# Reading a nanobody's interface with a TfoX domain

## The starting interface

The target is a TfoX N-terminal domain-containing protein from an unclassified Candidatus Omnitrophota bacterium.

Target sequence: MDKTGFLEYVLSDAMHGINGVTARAMFGAYGLYKDGLVFGIVDDEQLYLKVGSTNISQYRSRQSHPLTYEGKNKKEIALPYWEVPIDVLEDRELLAEWIEKAVQISRNPKKAKK

Starting nanobody: QVQLVESGGGLVQAGGSLTLSCVASGRTDSINLMGWFRQAPGKEREFVAAINLEYDIPNYADSVKGRFTISRDDAKNTVYLQMNSLKPEETAVYYCAASRLELWSSSPSDYNYWGQGTQVTVSS

The two are predicted to dock like this:
């Protein structure tokens, strides 16, 4: 299993032509940033993008699911990052549209509770 | 600016326990990640544990999993490190650190604020 191979595919192929993307390692996963704004996570050979009220319906319609990690007391905590379906991942134009929505969520954060 | 003040270090016998505390003050509203690093003489500063404050998710270095527990008190801007079954090789200066990073990291370069450190000495 090649964790860096999937990350390289994501950055070099799936996101080809998207400028300003960087990856930052985080405990065997990677945070993805565009122009300093977090928009995604690569974990366990899957891509997750930031989700909020403006884009969650497109993930739900494709039966996607949020990334979860173990929190305190061994409870699973769902993060606001949802799995990109394979058909979107393999469609550079569609993926770019989904990424732009994710970036906009980080650009205009709400101060409300999660 | 954020200030971090550690406490709870000291001398303990191997197999013993200590609890470290770190209190954050100042402009803490942008801090998303707090944790602990340690530095033994002649070695580089190494990650011990951190907790993401938004999601309440802890992460640990492999060498301390099962023996150390990081926790926090939401109301006090305070993070704790419970250290059990301490080994002599864990003698080091322990530093509290905090980051504005929205996710998490084990790299010291990703942490914006640092305490002055507290000495933990584990005697054999």
């Amino acid at each position: 299993m090649d964790k860096t191979g999937f990350l390289e595919y994501v950055l070099s192929d799936a996101m080809h032509g998207i400028n300003g993307v960087t990856a930052r390692a985080m405990f065997g996963a990677y945070g993805l940033y565009k122009d300093g704004l977090v928009f995604g996570i690569v974990d366990d050979e899957q891509l997750y993008l930031k989700v909020g009220s403006t884009n969650i319906s497109q993930y739900r319609s494709r039966q996607s699911h949020p990334l979860t990690y173990e929190g305190k007391n061994k409870k699973e905590i769902a993060l606001p990052y949802w799995e990109v379906p394979i058909d979107v991942l393999e469609d550079r134009e569609l993926l770019a549209e989904w990424i732009e929505k994710a970036v906009q969520i980080s650009r205009n954060p709400k101060k409300a509770k999660k | 600016q954020v200030q971090l003040v550690e406490s709870g270090g000291g001398l303990v016998q191997a197999g013993g326990s200590l609890t470290l505390s770190c209190v954050a003050s100042g402009r803490t509203d942008s801090i998303n990640l707090m944790g602990w690093f340690r530095q033994a003489p002649g070695k580089e500063r190494e990650f011990v544990a951190a907790i993401n404050l938004e999601y309440d998710i802890p992460n640990y270095a492999d060498s301390v999993k099962g023996r150390f527990t990081i926790s926090r008190d939401d109301a006090k801007n305070t993070v704790y490190l419970q250290m059990n079954s301490l080994k002599p090789e864990e003698t080091a200066v322990y530093y509290c650190a905090a980051s504005r990073l929205e996710l998490w990291s084990s790299s010291p370069s990703d942490y914006n604020y640092w305490g002055q450190g507290t000495q933990v000495t584990v005697s054999s």

Every structure and binding outcome here is computed rather than measured. Residues are numbered sequentially along each chain, without an antibody numbering scheme.

The binder's CDR3 loop lies against the target's strands. Binder L103 meets target M26, V38, I41 and Y81, while binder W104 meets target M26, F27, Y69 and L79. Binder E102 and D110 form salt bridges with target K50 and R24, respectively. CDR2 reaches from target F27 to K72 and P80, and the binder's framework F47 also touches target F27.

Each variant changes the binder and is compared with the reference, the best design so far, initially the starting nanobody.

## CDR2 and the surroundings of target F27

Would D56→Q, I57→Q and N59→Y be a step backward? Prediction: yes, binding worsens greatly. The variant has no reliable placement. Glutamine cannot keep binder D56's salt bridge to target K72, and it puts a polar group where binder I57 touches target Y69 and I77. Either could matter, as could the bulkier tyrosine near target F27.

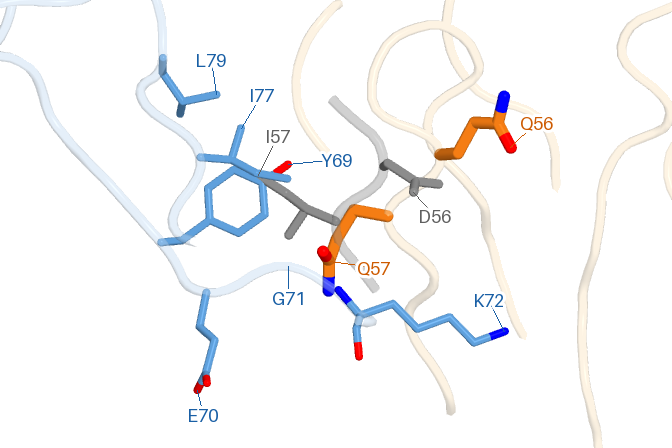
I57→Q and D56→Q near target Y69, K72 and I77, with old side chains gray, new ones orange and target residues blue. Only one of the repeated predictions is pictured each time, with dashes for its possible hydrogen bonds; the discussion ignores those that don't recur across predictions.

How would Y55→F and S106→A change engagement with the target? Prediction: they strengthen it. Binder F55 still rests against target L79 and P80, and binder A106 against target F27. Each change removes a hydroxyl beside nonpolar side chains, which may help, though the contacts are unchanged. This variant becomes the reference.

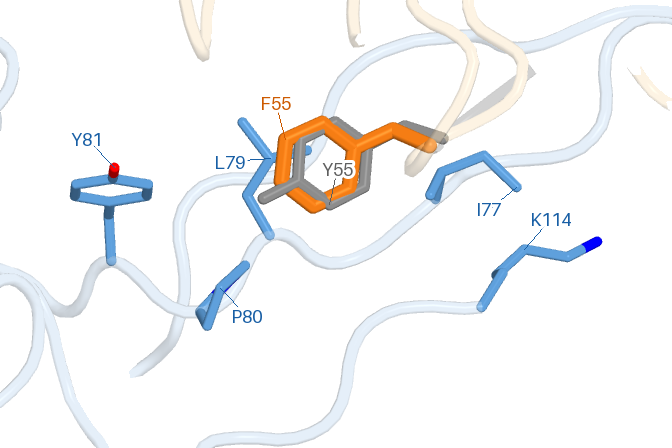
Y55→F near target L79 and P80.

Are N59→R and L101→Q favourable or unfavourable for binding? Prediction: favourable. Binder R59 keeps the contact with target F27, and arginine generally suits aromatic neighbours. Binder Q101 trades leucine's packing against target R24 and Y33 for a hydrogen bond to R24, while binder E102 gains one to target Y81. Better polar pairing may explain the gain. Both changes enter the reference.

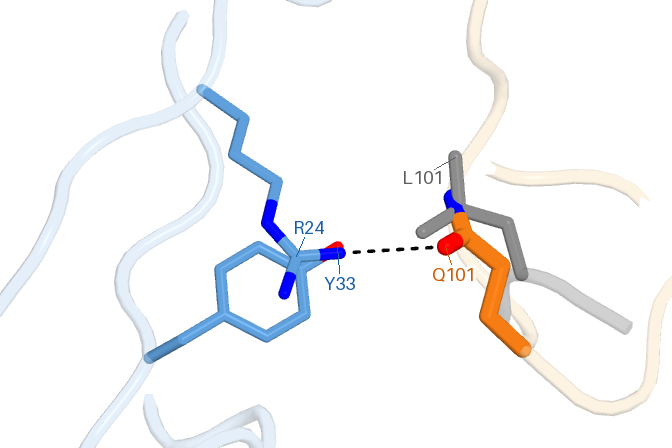
L101→Q beside target R24 and Y33.

What verdict would you give R59→N with W104→F? Prediction: strongly unfavourable, with no dependable binding position. Phenylalanine offers less surface than the tryptophan spanning target M26, F27, Y69 and L79. The return to asparagine beside target F27 could also contribute.

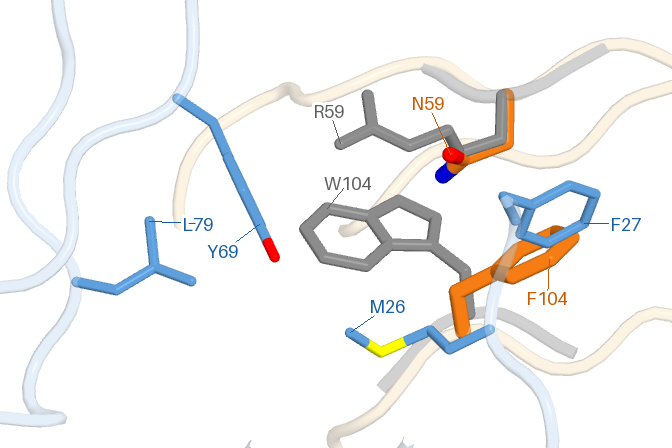
W104→F and R59→N near target M26, F27, Y69 and L79, overlaid on the earlier pose.

## CDR3 against the strands, with neighbouring loops

Do R59→Y and L103→I improve binding? Prediction: no, they make it much worse. The complex becomes uncertain. Isoleucine branches closer to the backbone than leucine and may fit poorly among target M26, V38, I41 and Y81, but its effect cannot be separated from replacing the arginine at target F27.

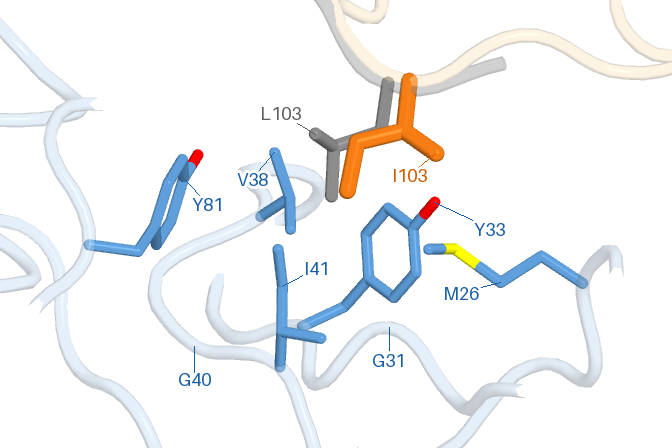
L103→I among target M26, V38, I41 and Y81.

Would I57→Y and E102→I set the binder back? Prediction: yes, a long way. No trustworthy arrangement emerges. Isoleucine can reproduce neither binder E102's salt bridge to target K50 nor its hydrogen bond to target Y81, and tyrosine may crowd target I77.

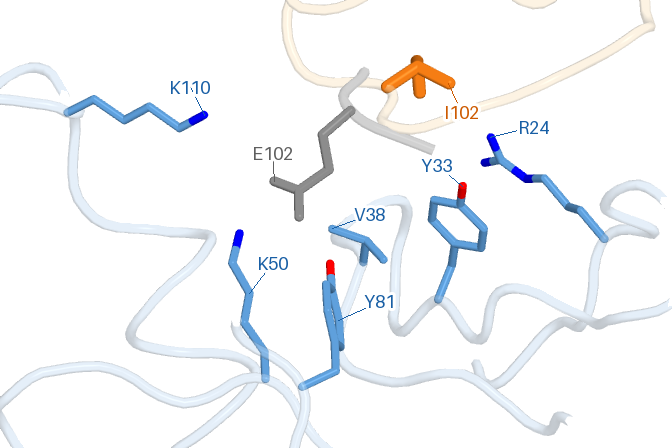
E102→I near target V38, K50 and Y81, overlaid on the earlier pose.

How would D29→S and R59→N affect engagement? Prediction: they weaken it sharply, leaving the placement unresolved. Binder D29, in CDR1, only grazes target K113, so losing the arginine at target F27 is a plausible cause. Yet the starting design docks with asparagine there, so the contacts do not fully explain the drop.

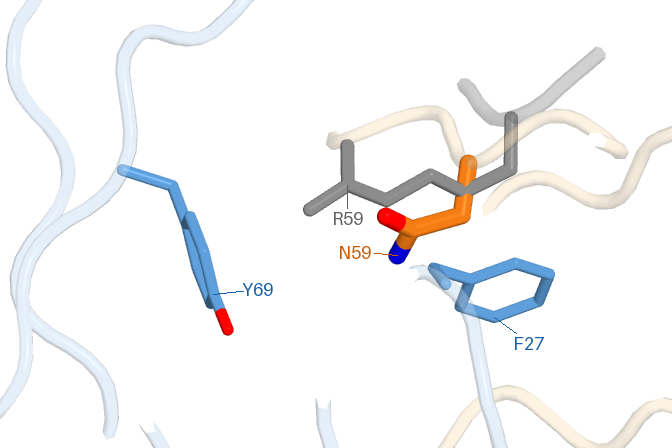
R59→N near target F27 and Y69.

Is L103→Y with D110→Y favourable or unfavourable? Prediction: very unfavourable. The binder finds no convincing position. One tyrosine brings bulk and a hydroxyl into leucine's largely nonpolar site, while the other removes the charge that pairs with target R24.

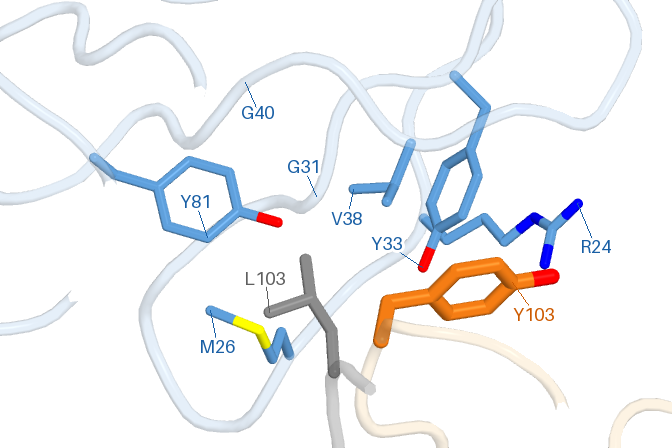
L103→Y near target M26, Y33, V38 and Y81, overlaid on the earlier pose.

What is your verdict on L103→M and W104→I? Prediction: unfavourable; binding falls steeply. The docking is unreliable, although both side chains remain hydrophobic. This suggests that the surface around target M26 needs particular shapes as well as nonpolar character.

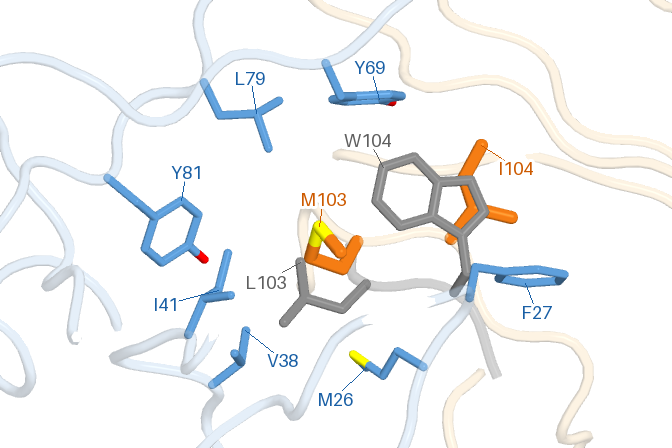
L103→M and W104→I near target M26, F27, I41 and Y69.

Do E102→D and L103→F improve binding? Prediction: no, it becomes much worse. Binder D102 keeps its bonds to target K50 and Y81 but leaves V38. Binder F103 also leaves target V38 and reaches L79. The whole binder shifts: among other rearrangements, its D56 loses target K72, and its Q101 switches from target R24 to Y33. A shorter acid beside a larger ring may force this repositioning.

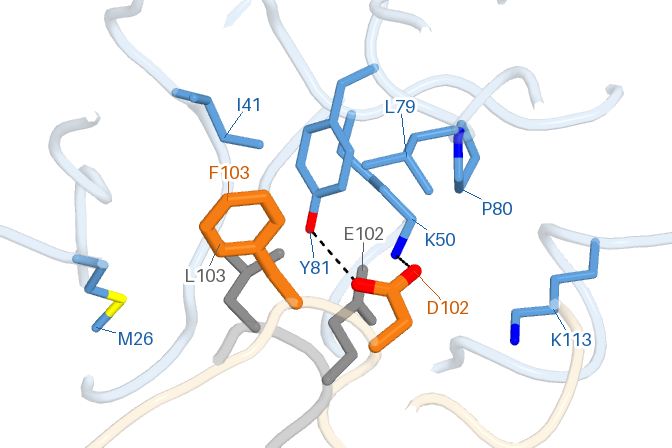
L103→F and E102→D near target M26, I41, K50 and Y81.

## CDR1, CDR2 and their CDR3 partners

Would D29→E and I57→N be a step backward? Prediction: yes, a large one, with no well-defined complex. The first change preserves charge at a marginal contact with target K113. The second puts a polar amide against target I77 and seems the likelier cause.

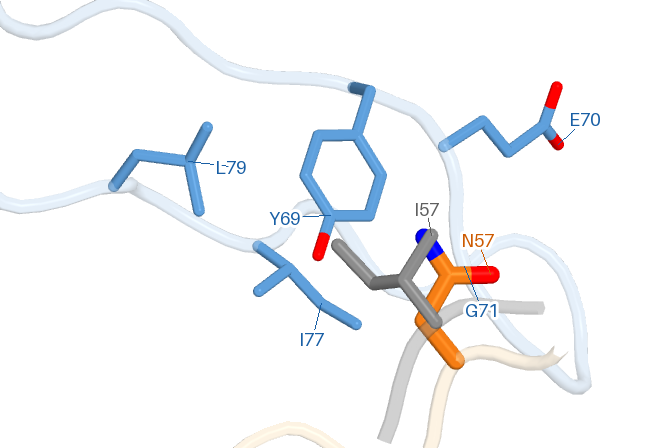
I57→N near target Y69 and I77.

How would D56→E, R59→L and S105→T alter engagement? Prediction: they weaken it greatly. Binder E56 still pairs with target K72, and binder Q101 gains a hydrogen bond to target Y33. Binder L59 still touches target F27, but binder T105 loses serine's faint contact with that ring, and binder W104 loses it too. Looser packing around target F27 may be responsible.

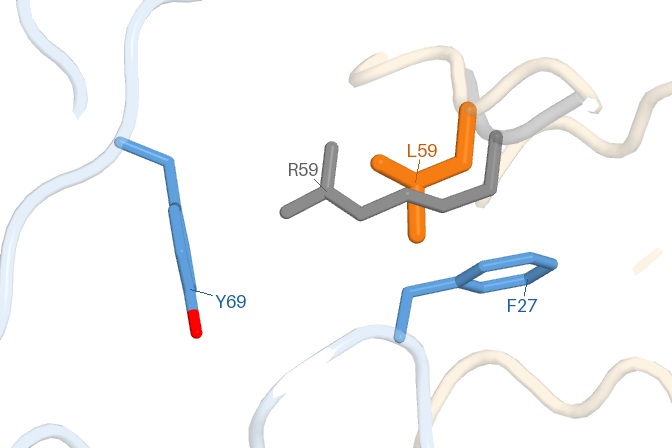
R59→L near target F27 and Y69.

Are D29→E and L103→Y favourable or unfavourable? Prediction: highly unfavourable. The binder's location is uncertain. Because binder D29 only brushes target K113, a poor tyrosine fit among target M26, V38, I41 and Y81 is the more natural inference, though neither change is tested alone.

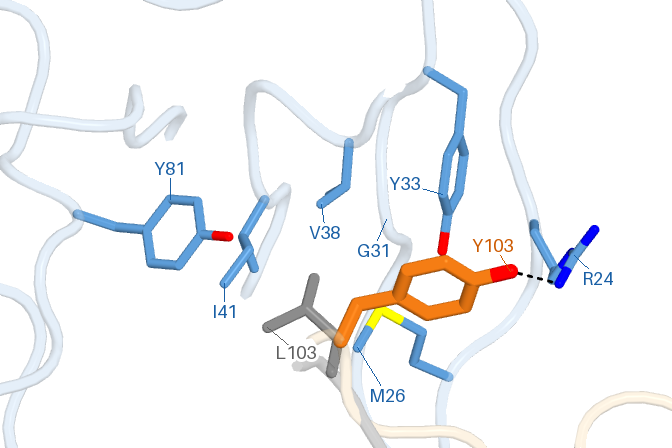
L103→Y among target M26, V38, I41 and Y81.

## Around target R24, Y33 and I77

What verdict would you give E54→D, Q101→E and A106→S? Prediction: favourable; binding goes up. Binder E101 replaces glutamine's hydrogen bond to target R24 with a salt bridge, and both touches and hydrogen-bonds to target Y33. Binder D54 loses a faint contact with target K110, binder S106 stays against target F27, and binder E102 loses its hydrogen bond to target Y81. The new charge pair plausibly drives the gain, but is not isolated. All three changes enter the reference.

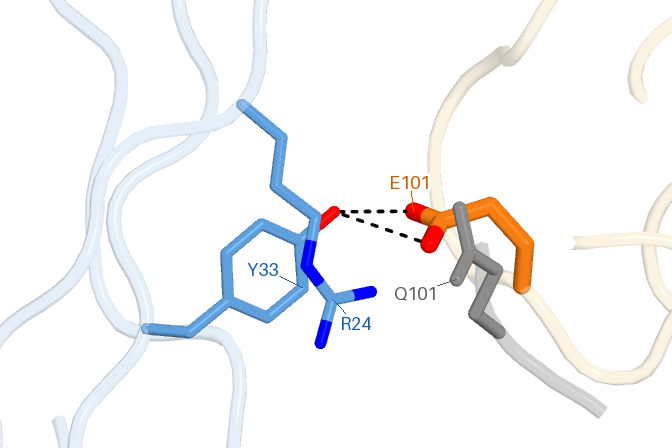
Q101→E beside target R24 and Y33.

Do I57→V and E102→S improve binding? Prediction: no, they make it far worse. Binder V57 keeps target I77 and adds Y69, but binder S102 loses target V38 and the K50 salt bridge. Binder E101 loses its hydrogen bond to target Y33, which now bonds to the backbone of binder L103, and L103 leaves target Y81. Removing the acid probably outweighs the new contacts.

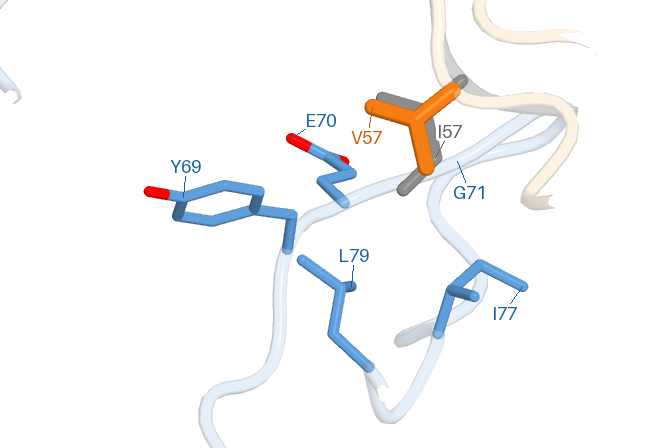
I57→V near target Y69 and I77.

Would D56→Q and S105→K be a step backward? Prediction: yes, binding worsens greatly. Binder K105, replacing a serine that skims target F27, touches target R24 and hydrogen-bonds to Y33. Binder E102 and D110 regain bonds to target Y81 and R24, respectively. However, binder Q56 loses the K72 salt bridge to the target. That loss, or a positive charge beside target R24, may outweigh the additions.

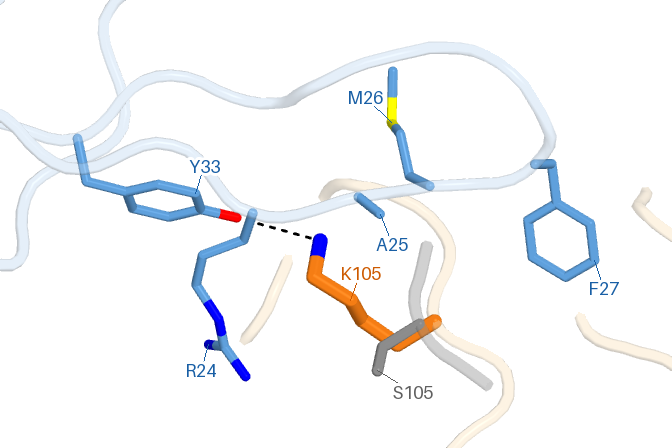
S105→K near target R24, F27 and Y33.

How would I57→M and W104→Y change engagement? Prediction: they weaken it severely, and no credible docking remains. Tyrosine is aromatic but may not cover tryptophan's reach from target M26 to L79, while flexible methionine may fit target I77 less well.

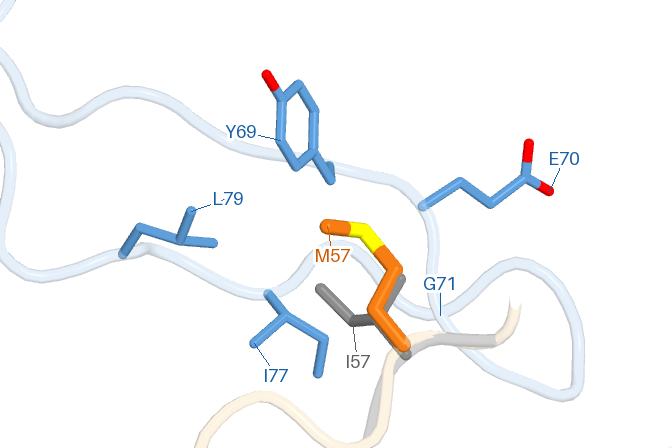
I57→M near target Y69 and I77, overlaid on the earlier pose.

## What the target wants

The best design carries E54→D, Y55→F, N59→R and L101→E, with serine restored at 106. It is predicted to bind far better than the start, with a confidently modelled interface.

Final nanobody: QVQLVESGGGLVQAGGSLTLSCVASGRTDSINLMGWFRQAPGKEREFVAAINLDFDIPRYADSVKGRFTISRDDAKNTVYLQMNSLKPEETAVYYCAASREELWSSSPSDYNYWGQGTQVTVSS

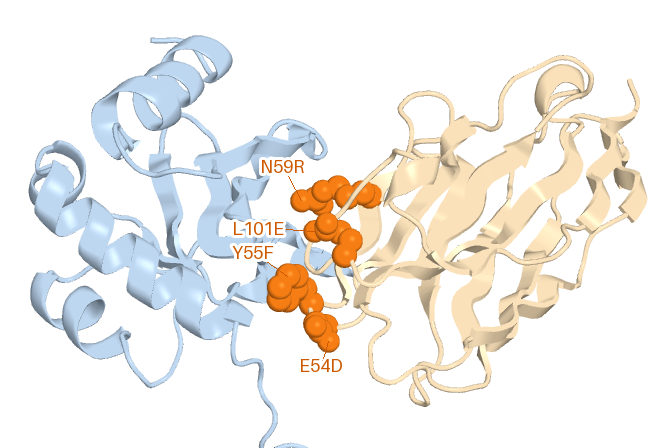
The final complex, with the target pale blue, the binder pale orange and side chains that differ from the start as orange spheres.

The predictions favour a nonpolar centre with binder L103 among target M26, V38, I41 and Y81, and binder W104 spanning target M26, F27, Y69 and L79. Binder F47, R59 and a small residue at 106 also meet target F27. Binder F55 suits target L79 and P80, and binder I57 suits target I77.

Around this centre, they favour acids facing the target's basic residues: binder E101 at R24, E102 at K50 and D56 at K72.

They argue against neutralising binder positions 56 or 102, reshaping 103 or 104, making 57 polar or bulky, or giving up arginine at 59. Because every variant combines changes, these preferences remain inferences about individual positions.